# Mutating a minibinder against a Flavobacteriaceae IPExxxVDY family protein

The target is an IPExxxVDY family protein from a Flavobacteriaceae bacterium, possibly a single domain of it.

Target sequence: MPVLTLEMPADYALVGIHSSEEDYRLAFLFNQVLKASFVLSKTSLDFKNKTVQFPIFEWENEADYCCQYLIGNKQITNTEQSDGYDLFSGNINTINYLIPEKKKIDFFLKIEGDICDKDLNDFVARINQIPQVVSAYLIDTNTIKSTKNLIF

Starting binder sequence: SNMTFEEMLEKIIEVLKVVKKEKISDDEYKLYKEDGSTATLMKGDNGMALLLETPEGRSLYIEKGYDEILEELQQ

Computed backbone of the complex, before any changes:
């Protein structure tokens, strides 16, 4: 079995974000406060034969030669069933996590490209100053077992 | 465009044939269409964002000036 790809350093930085905002509101806040340009990507992360889709907000930052991706860690899918007993017209809600070992994290911000540690830390500090962000911090990607779910 | 956010809101209501308007805040409205789809408008300093959703998911997100958003909606 090839292990070369598992031994390579991560080619991206990963920020975990705690916030009760919806993903599109957080993207909008980032655009206004950080002067970012997040837009809804035409692609999503698809799981379970495309029955679970995680929307992606993406920002191609040409000035800094990097790309950033904002993704919610939780996706609720609604499956219609004939025996629906919940308040939502007989549907079963399933909670799906992008990174199941990090259920407390609400959003991931994946940052690809050449960004130095100082600029990265300064960017995370700016995110932490947004009132709707409870906290944001760099994640050691070596602690994530579900790393293939972040390949897109 | 020299249109106010309130004027833009009224135009979007007309174009999308909105049947119910919900004010979320001074800077945000959720609009409901008869078929169950929704539009969410968010006011910013230099324009606005519009999110369109159907029961199947998100069909459109635009963050642009007022004229560009109206043009997109009328395609």
């Amino acid at each position: 079995m090839p292990v070369l790809t598992l031994e390579m350093p991560a080619d991206y930085a990963l920020v975990g974000i705690h916030s009760s905002e919806e993903d599109y509101r957080l993207a909008f806040l980032f655009n206004q406060v950080l002067k970012a340009s997040f837009v809804l990507s035409k692609t999503s992360l698809d799981f379970k034969n495309k029955t679970v889709q995680f929307p992606i907000f993406e920002w191609e930052n040409e000035a800094d030669y990097c790309c950033q991706y904002l993704i919610g860690n939780k996706q609720i899918t609604n499956t219609e069933q004939s025996d629906g007993y919940d308040l939502f017209s007989g549907n079963i809600n399933t909670i799906n996590y992008l990174i199941p070992e990090k259920k407390k994290i609400d959003f991931f911000l994946k940052i690809e490209g050449d960004i130095c540690d100082k600029d990265l830390n300064d960017f995370v500090a700016r995110i932490n100053q947004i009132p709707q962000v409870v906290s944001a911090y760099l994640i050691d990607t070596n602690t994530i077992k579900s790393t293939k779910n972040l390949i897109f | 465009s020299n249109m106010t956010f309130e004027e833009m809101l009224e135009k979007i209501i007309e174009v999308l044939k909105v049947v119910k308007k919900e004010k979320i805040s001074d800077d945000e409205y959720k609009l409901y269409k008869e078929d169950g789809s929704t539009a969410t408008l968010m006011k910013g300093d230099n324009g606005m964002a519009l999110l369109l959703e159907t029961p199947e998911g998100r069909s459109l997100y635009i963050e642009k000036g007022y004229d560009e958003i109206l043009e997109e909606l009328q395609q």

All structures and binding outcomes described here come from computational prediction, and none has been measured.

## S59R

Replacing Ser59, on the binder's fifth strand, with arginine leaves the variant behind the starting design in the prediction. Neither side chain makes a lasting contact with the target, but the binder settles in a different position. Its Tyr61 loses the target's Leu40 and Phe57, and its Glu63 loses Phe28. New contacts from binder Asn46, Leu60 and Ile62 apparently do not make up for this, and the mutation is dropped.

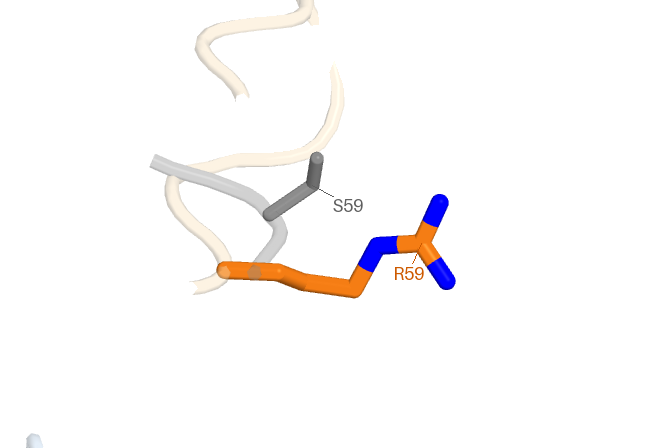
S59R with the old binder laid onto the new pose, the old side chain gray and the new one orange; target residues, blue in these close-ups, are too distant to be drawn here. In every panel, a dashed line is a polar contact in that particular model; the text goes by what most predictions agree on, which may be fewer bonds.

## E28K

With lysine in place of Glu28 on the second strand, the modelled interface deteriorates sharply. The glutamate lies against the target's helical Arg25 and forms a salt bridge with it, whereas the variant cannot be placed on the target with confidence. Repulsion between lysine and arginine is the likely cause, and the starting design stays.

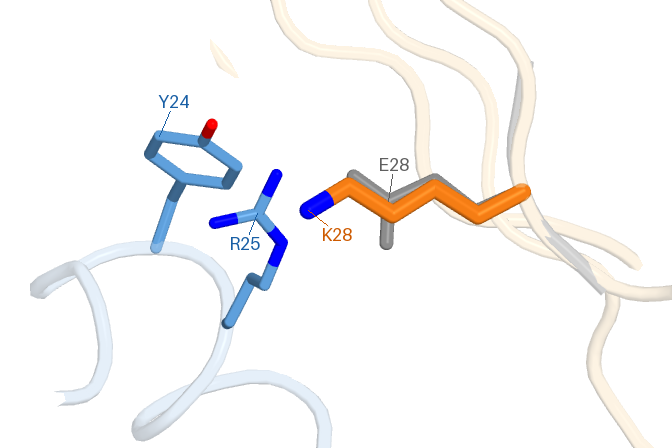
E28K, with the variant laid onto the earlier design's pose, beside target Tyr24 and Arg25.

## R58L

Changing Arg58 on the fifth strand to leucine leaves the prediction about level. The arginine pairs with the target's Asp23 and touches Leu40, while leucine holds no steady contact. That salt bridge seems to contribute little from this position, but removing it gains nothing, so Arg58 remains.

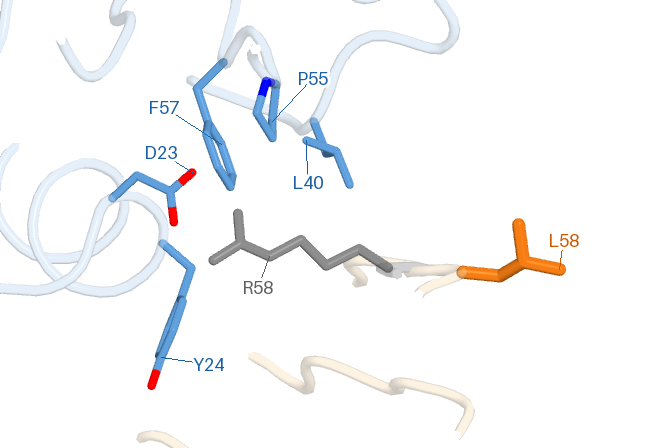
R58L with target Asp23, Tyr24, Leu40, Pro55 and Phe57.

## M42F

The variant with phenylalanine for Met42, on the third strand, comes out behind in the prediction. Both side chains rest against Tyr24, Arg25 and Phe28 of the target's helix, so the contacts alone do not explain the loss. A flexible methionine may follow this surface more closely than a rigid ring can.

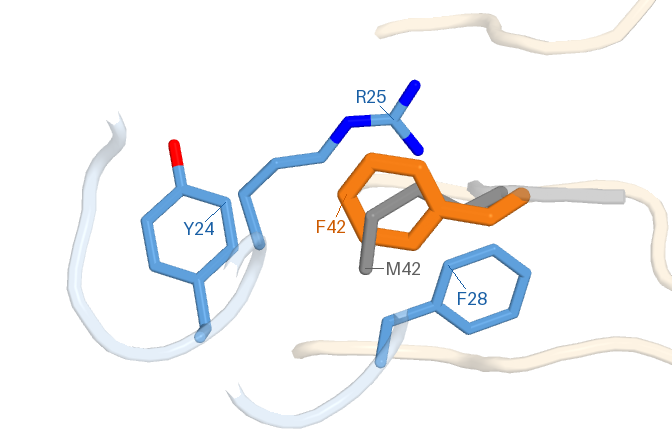
M42F with target Tyr24, Arg25 and Phe28.

## Y61E

The modelled interface deteriorates badly when Tyr61, on the fifth strand, becomes glutamate. The tyrosine covers a hydrophobic patch made of the target's Val39, Leu40 and Phe57, and the variant has no reliable placement. Presumably a small charged group is a poor substitute for an aromatic ring among these nonpolar side chains.

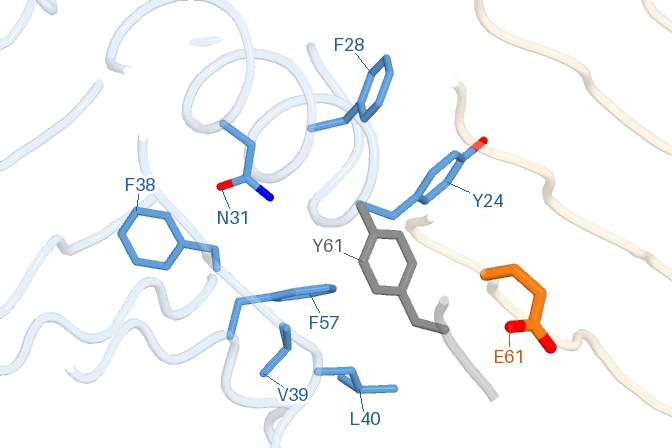
Y61E and the surrounding target residues, including Val39, Leu40 and Phe57.

## M42V

Valine at binder position 42 falls far behind the starting design in the prediction. Where methionine spans the target's Tyr24, Arg25 and Phe28, the variant yields no dependable binding arrangement. Valine is hydrophobic too, but it is short and branches close to the backbone, so it probably lacks the necessary reach.

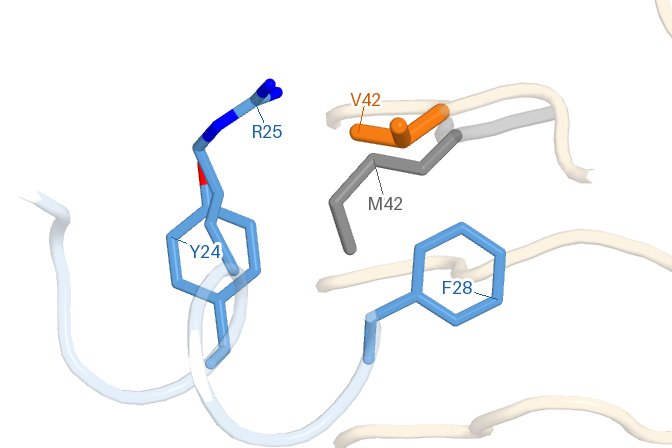
M42V with target Tyr24, Arg25 and Phe28.

## M42R

Putting arginine at the same position makes the modelled interface deteriorate severely. Again no trustworthy complex emerges to replace the one built around methionine. Arginine has the length, but it would bring a positive charge next to the target's Arg25 and into a largely nonpolar contact with Tyr24 and Phe28. Met42 stays.

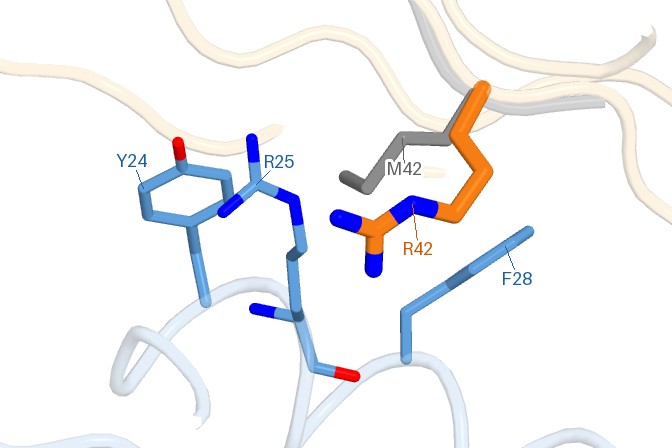
M42R, with the variant laid onto the earlier design's pose, beside target Tyr24, Arg25 and Phe28.

## Y61V

The Y61V variant comes out behind in the prediction. Valine keeps none of the tyrosine's contacts with the target's Val39, Leu40 and Phe57. The binder moves, bringing its Leu60 against Phe57 while its Met42 loses Arg25 and its Glu63 no longer rests on Asn31. Being nonpolar is evidently not enough at position 61, and the size of the ring probably matters.

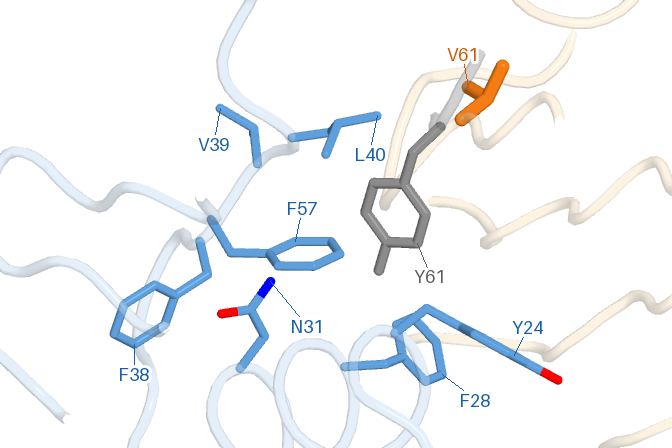
Y61V amid target residues that include Phe28, Val39, Leu40 and Phe57.

## L51H

When Leu51 on the fourth strand becomes histidine, the modelled interface improves greatly. Histidine lies against the target's Tyr24, as leucine does, but now the binder's Thr40 and Tyr61 reach that ring as well. The flat, polar imidazole may let Tyr24 nestle more fully into the binder's sheet. The salt bridge from binder Arg58 to target Asp23 disappears, which fits the earlier sign that it is dispensable. This variant becomes the best design so far.

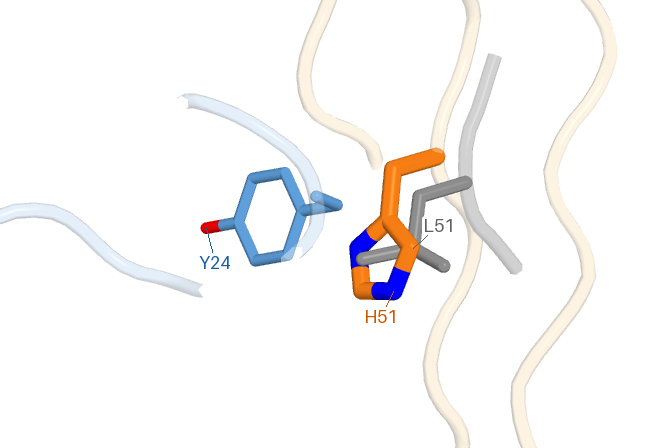
L51H with target Tyr24.

## S59R with His51 present

Made on the His51 design, S59R comes out far ahead in the prediction. Ser59 only grazes the target's Leu40, while arginine forms a salt bridge with Asp23, the charge that binder Arg58 has released. Binder Thr40 also gains a hydrogen bond to Tyr24.

The same mutation was a setback in the starting design, where it found no partner. His51 is the only difference between those backgrounds, so it appears to seat the binder where Arg59 can reach the aspartate. The design carrying both mutations is now the best so far.

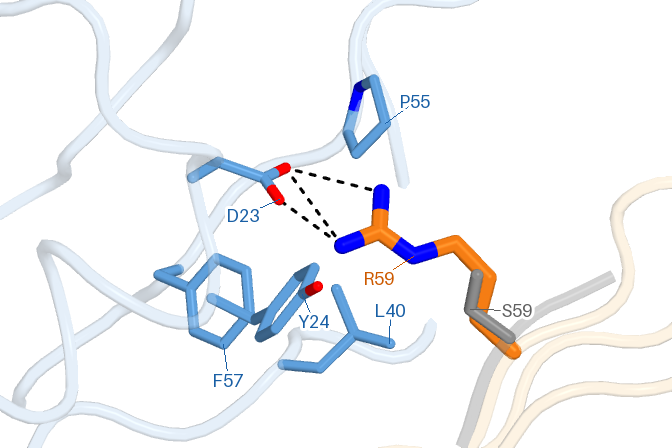
S59R with target Asp23, Tyr24, Leu40, Pro55 and Phe57.

## H51F

Swapping His51 for phenylalanine puts the variant behind the best design so far in the prediction. Either ring contacts the target's Tyr24, and binder Asn46 even gains a backbone hydrogen bond to Gln32, so the contacts give no clear reason. Since histidine outperforms both leucine and phenylalanine, its polarity or compact ring may be what suits the site. It is retained.

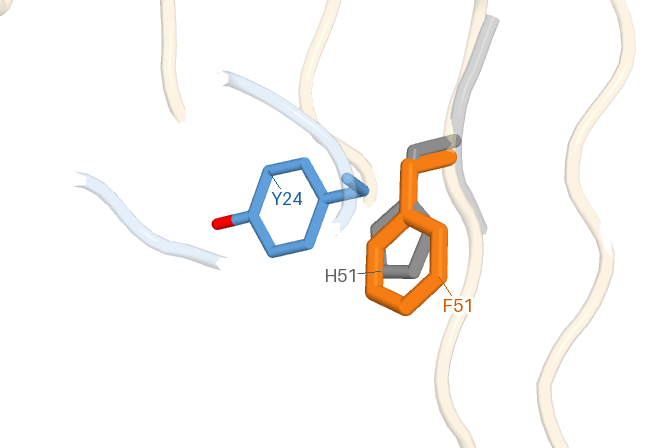
H51F with target Tyr24.

## R59F

With phenylalanine replacing Arg59, the modelled interface deteriorates markedly. The salt bridge to the target's Asp23 is traded for nonpolar contact with Leu40 and Pro55. Those loop residues are within reach of a ring, but in this arrangement the charge pair appears to be worth much more, and Arg59 stays.

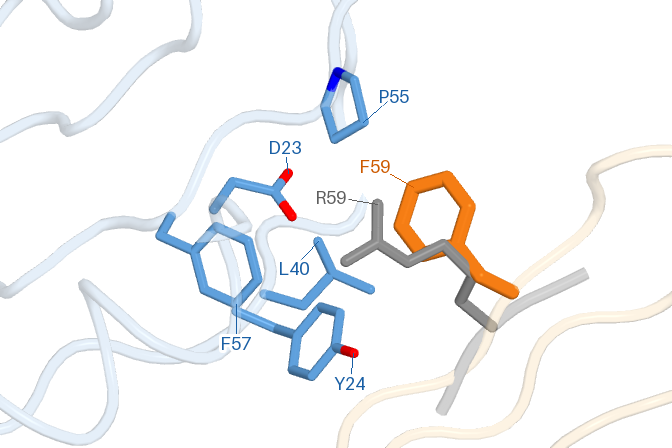
R59F among target Asp23, Tyr24, Leu40, Pro55 and Phe57.

## E28Y

Tyrosine in place of binder Glu28 makes no real difference to the prediction. It still lies along the target's Arg25, though the salt bridge is gone, as is the hydrogen bond from binder Thr40 to Tyr24. Aromatic rings often sit well against arginine, which may compensate. The result suggests that lysine's trouble here was more its positive charge than the missing salt bridge. The tyrosine is not carried forward.

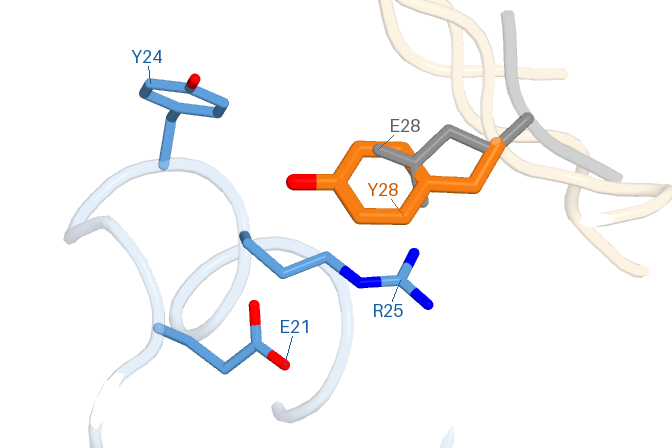
E28Y with target Glu21, Tyr24 and Arg25.

## E28D

Shortening Glu28 to aspartate also ends about even in the prediction. The salt bridge with the target's Arg25 survives, although the closer side-chain packing does not. This position seems tolerant of different lengths, and with nothing gained the glutamate is kept.

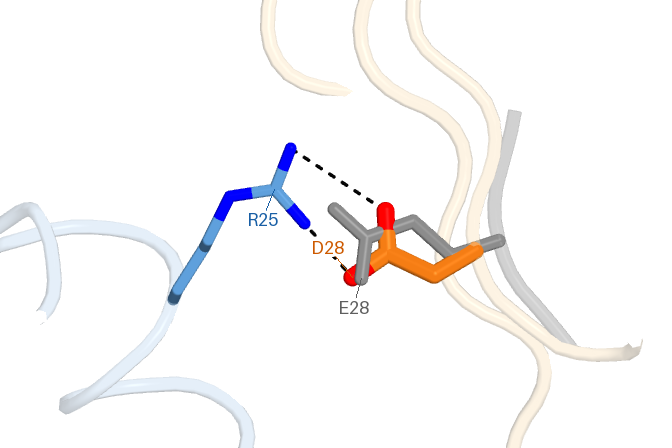
E28D with target Arg25.

## M42V with His51 and Arg59 present

On the best design so far, M42V comes out a long way behind in the prediction. This time there is a complex to inspect: valine touches the target's Arg25 and Phe28 but misses Tyr24, which methionine reaches. That supports the idea that valine is too short, and the gains at binder positions 51 and 59 do not rescue it.

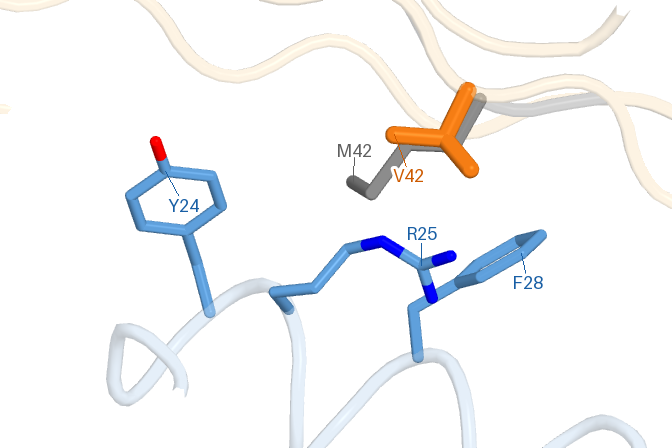
M42V in the His51 and Arg59 background, with target Tyr24, Arg25 and Phe28.

## M42W

The modelled interface deteriorates steeply with tryptophan at position 42. Like methionine, it meets the target's Tyr24, Arg25 and Phe28, but neighbouring binder Thr40 loses both its hydrogen bond and its packing with Tyr24. The bulky indole probably crowds that ring out of its seat. Together with the phenylalanine and valine results, this points to a need for a long, slender side chain, and Met42 is kept.

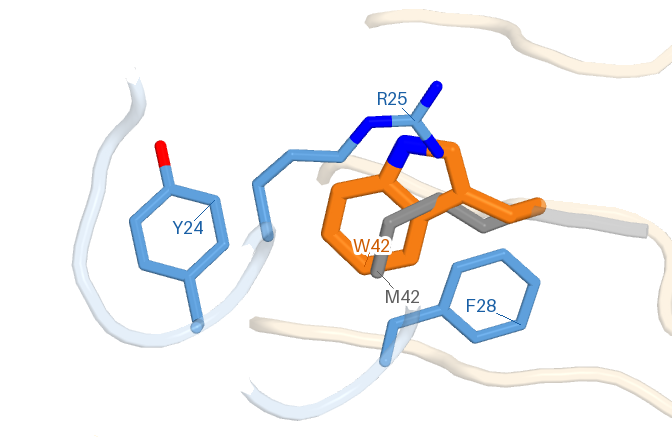
M42W with target Tyr24, Arg25 and Phe28.

## Y61I

Isoleucine for Tyr61 lands far behind in the prediction. In the best design so far, the tyrosine links the target's Tyr24 with Leu40 and Phe57, while isoleucine engages none of them. The binder repositions with its Leu60 against Phe57, as it does with valine. Binder Thr40 loses its hydrogen bond to Tyr24, Arg59 loses Asp23 and Glu63 loses Phe28. The ring therefore seems to hold the alignment on which these other contacts depend.

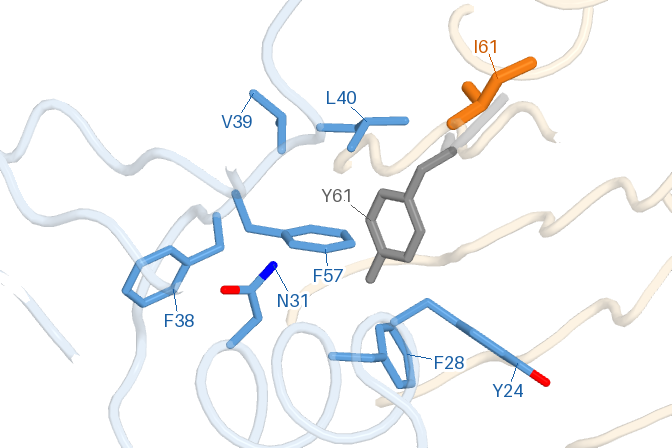
Y61I with nearby target residues, including Tyr24, Phe28, Leu40 and Phe57.

## E63K

Reversing the charge of Glu63, on the fifth strand, makes the modelled interface deteriorate heavily. The glutamate lies against the target's Phe28 and Asn31 and hydrogen-bonds to Asn31 and Gln32. Lysine, whose amine cannot accept hydrogen bonds, finds no stable partner. The binder slides, and its Asn46 takes up contacts with Asn31 and Gln32. Meanwhile its Arg59 parts from Asp23, its Tyr61 leaves Tyr24, and its Thr40 loses the hydrogen bond to that ring. Glu63 stays.

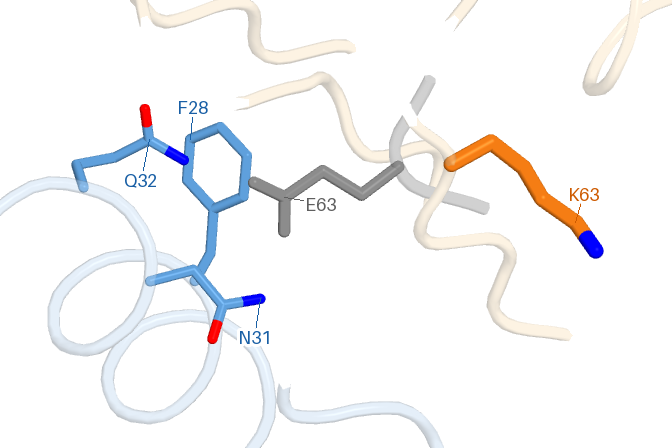
E63K with target Phe28, Asn31 and Gln32.

## E63D

Aspartate at position 63 comes out far behind in the prediction as well. It keeps a hydrogen bond to the target's Asn31 but loses the one to Gln32, along with the packing against Phe28 and Asn31. The binder is displaced: its Arg58 takes Asp23 from Arg59, its Leu60 meets Phe57, and the Thr40 hydrogen bond and Tyr61 contact with Tyr24 both go. The charge is unchanged, so glutamate's extra methylene is probably what allows these contacts to coexist.

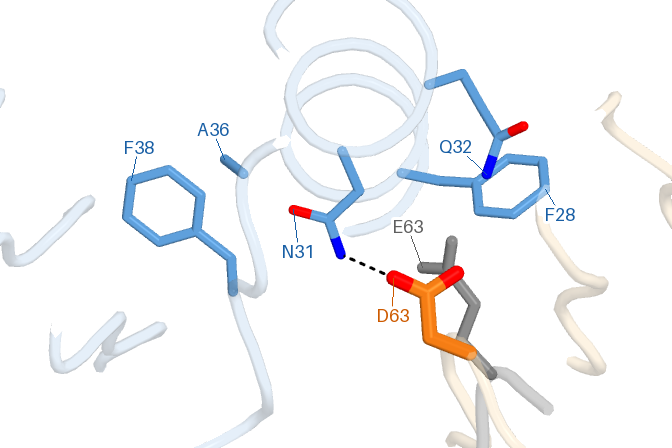
E63D with target Phe28, Asn31, Gln32, Ala36 and Phe38.

## The resulting design

The best design overall carries L51H and S59R. It comes out far ahead of the start in the prediction, and its interface is modelled with confidence.

Final binder sequence: SNMTFEEMLEKIIEVLKVVKKEKISDDEYKLYKEDGSTATLMKGDNGMALHLETPEGRRLYIEKGYDEILEELQQ

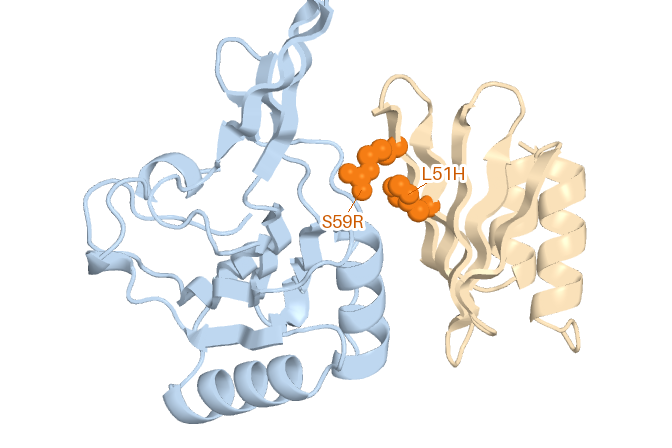
The whole final complex, with the target pale blue, the binder pale orange and the side chains that differ from the start as orange spheres.

## What this target wants from a binder

The predictions favor a sheet that lies across the target's helix and encloses Tyr24, using binder Thr40, Met42, His51 and Tyr61. Position 42 does best with a long, flexible, nonpolar side chain that also covers target Arg25 and Phe28, while short, aromatic or positive replacements lose ground. Position 51 prefers histidine to leucine or phenylalanine. Position 61 wants tyrosine's ring, reaching to target Leu40 and Phe57, and neither branched aliphatic residues nor glutamate stand in for it.

Around this core, the predictions favor arginine at binder position 59 to pair with Asp23, a benefit seen only with His51 present. They also favor a full-length glutamate at 63 for the target's Asn31 and Gln32, with lysine and aspartate both to be avoided. Binder Ala49 against Phe28 and a backbone hydrogen bond from Asp45 to Gln32 complete the interface, though neither position was varied. There is more freedom at 58, where leucine matches arginine in the starting design, and at binder position 28, where glutamate, aspartate and tyrosine all serve. A positive charge there, facing the target's Arg25, is best avoided.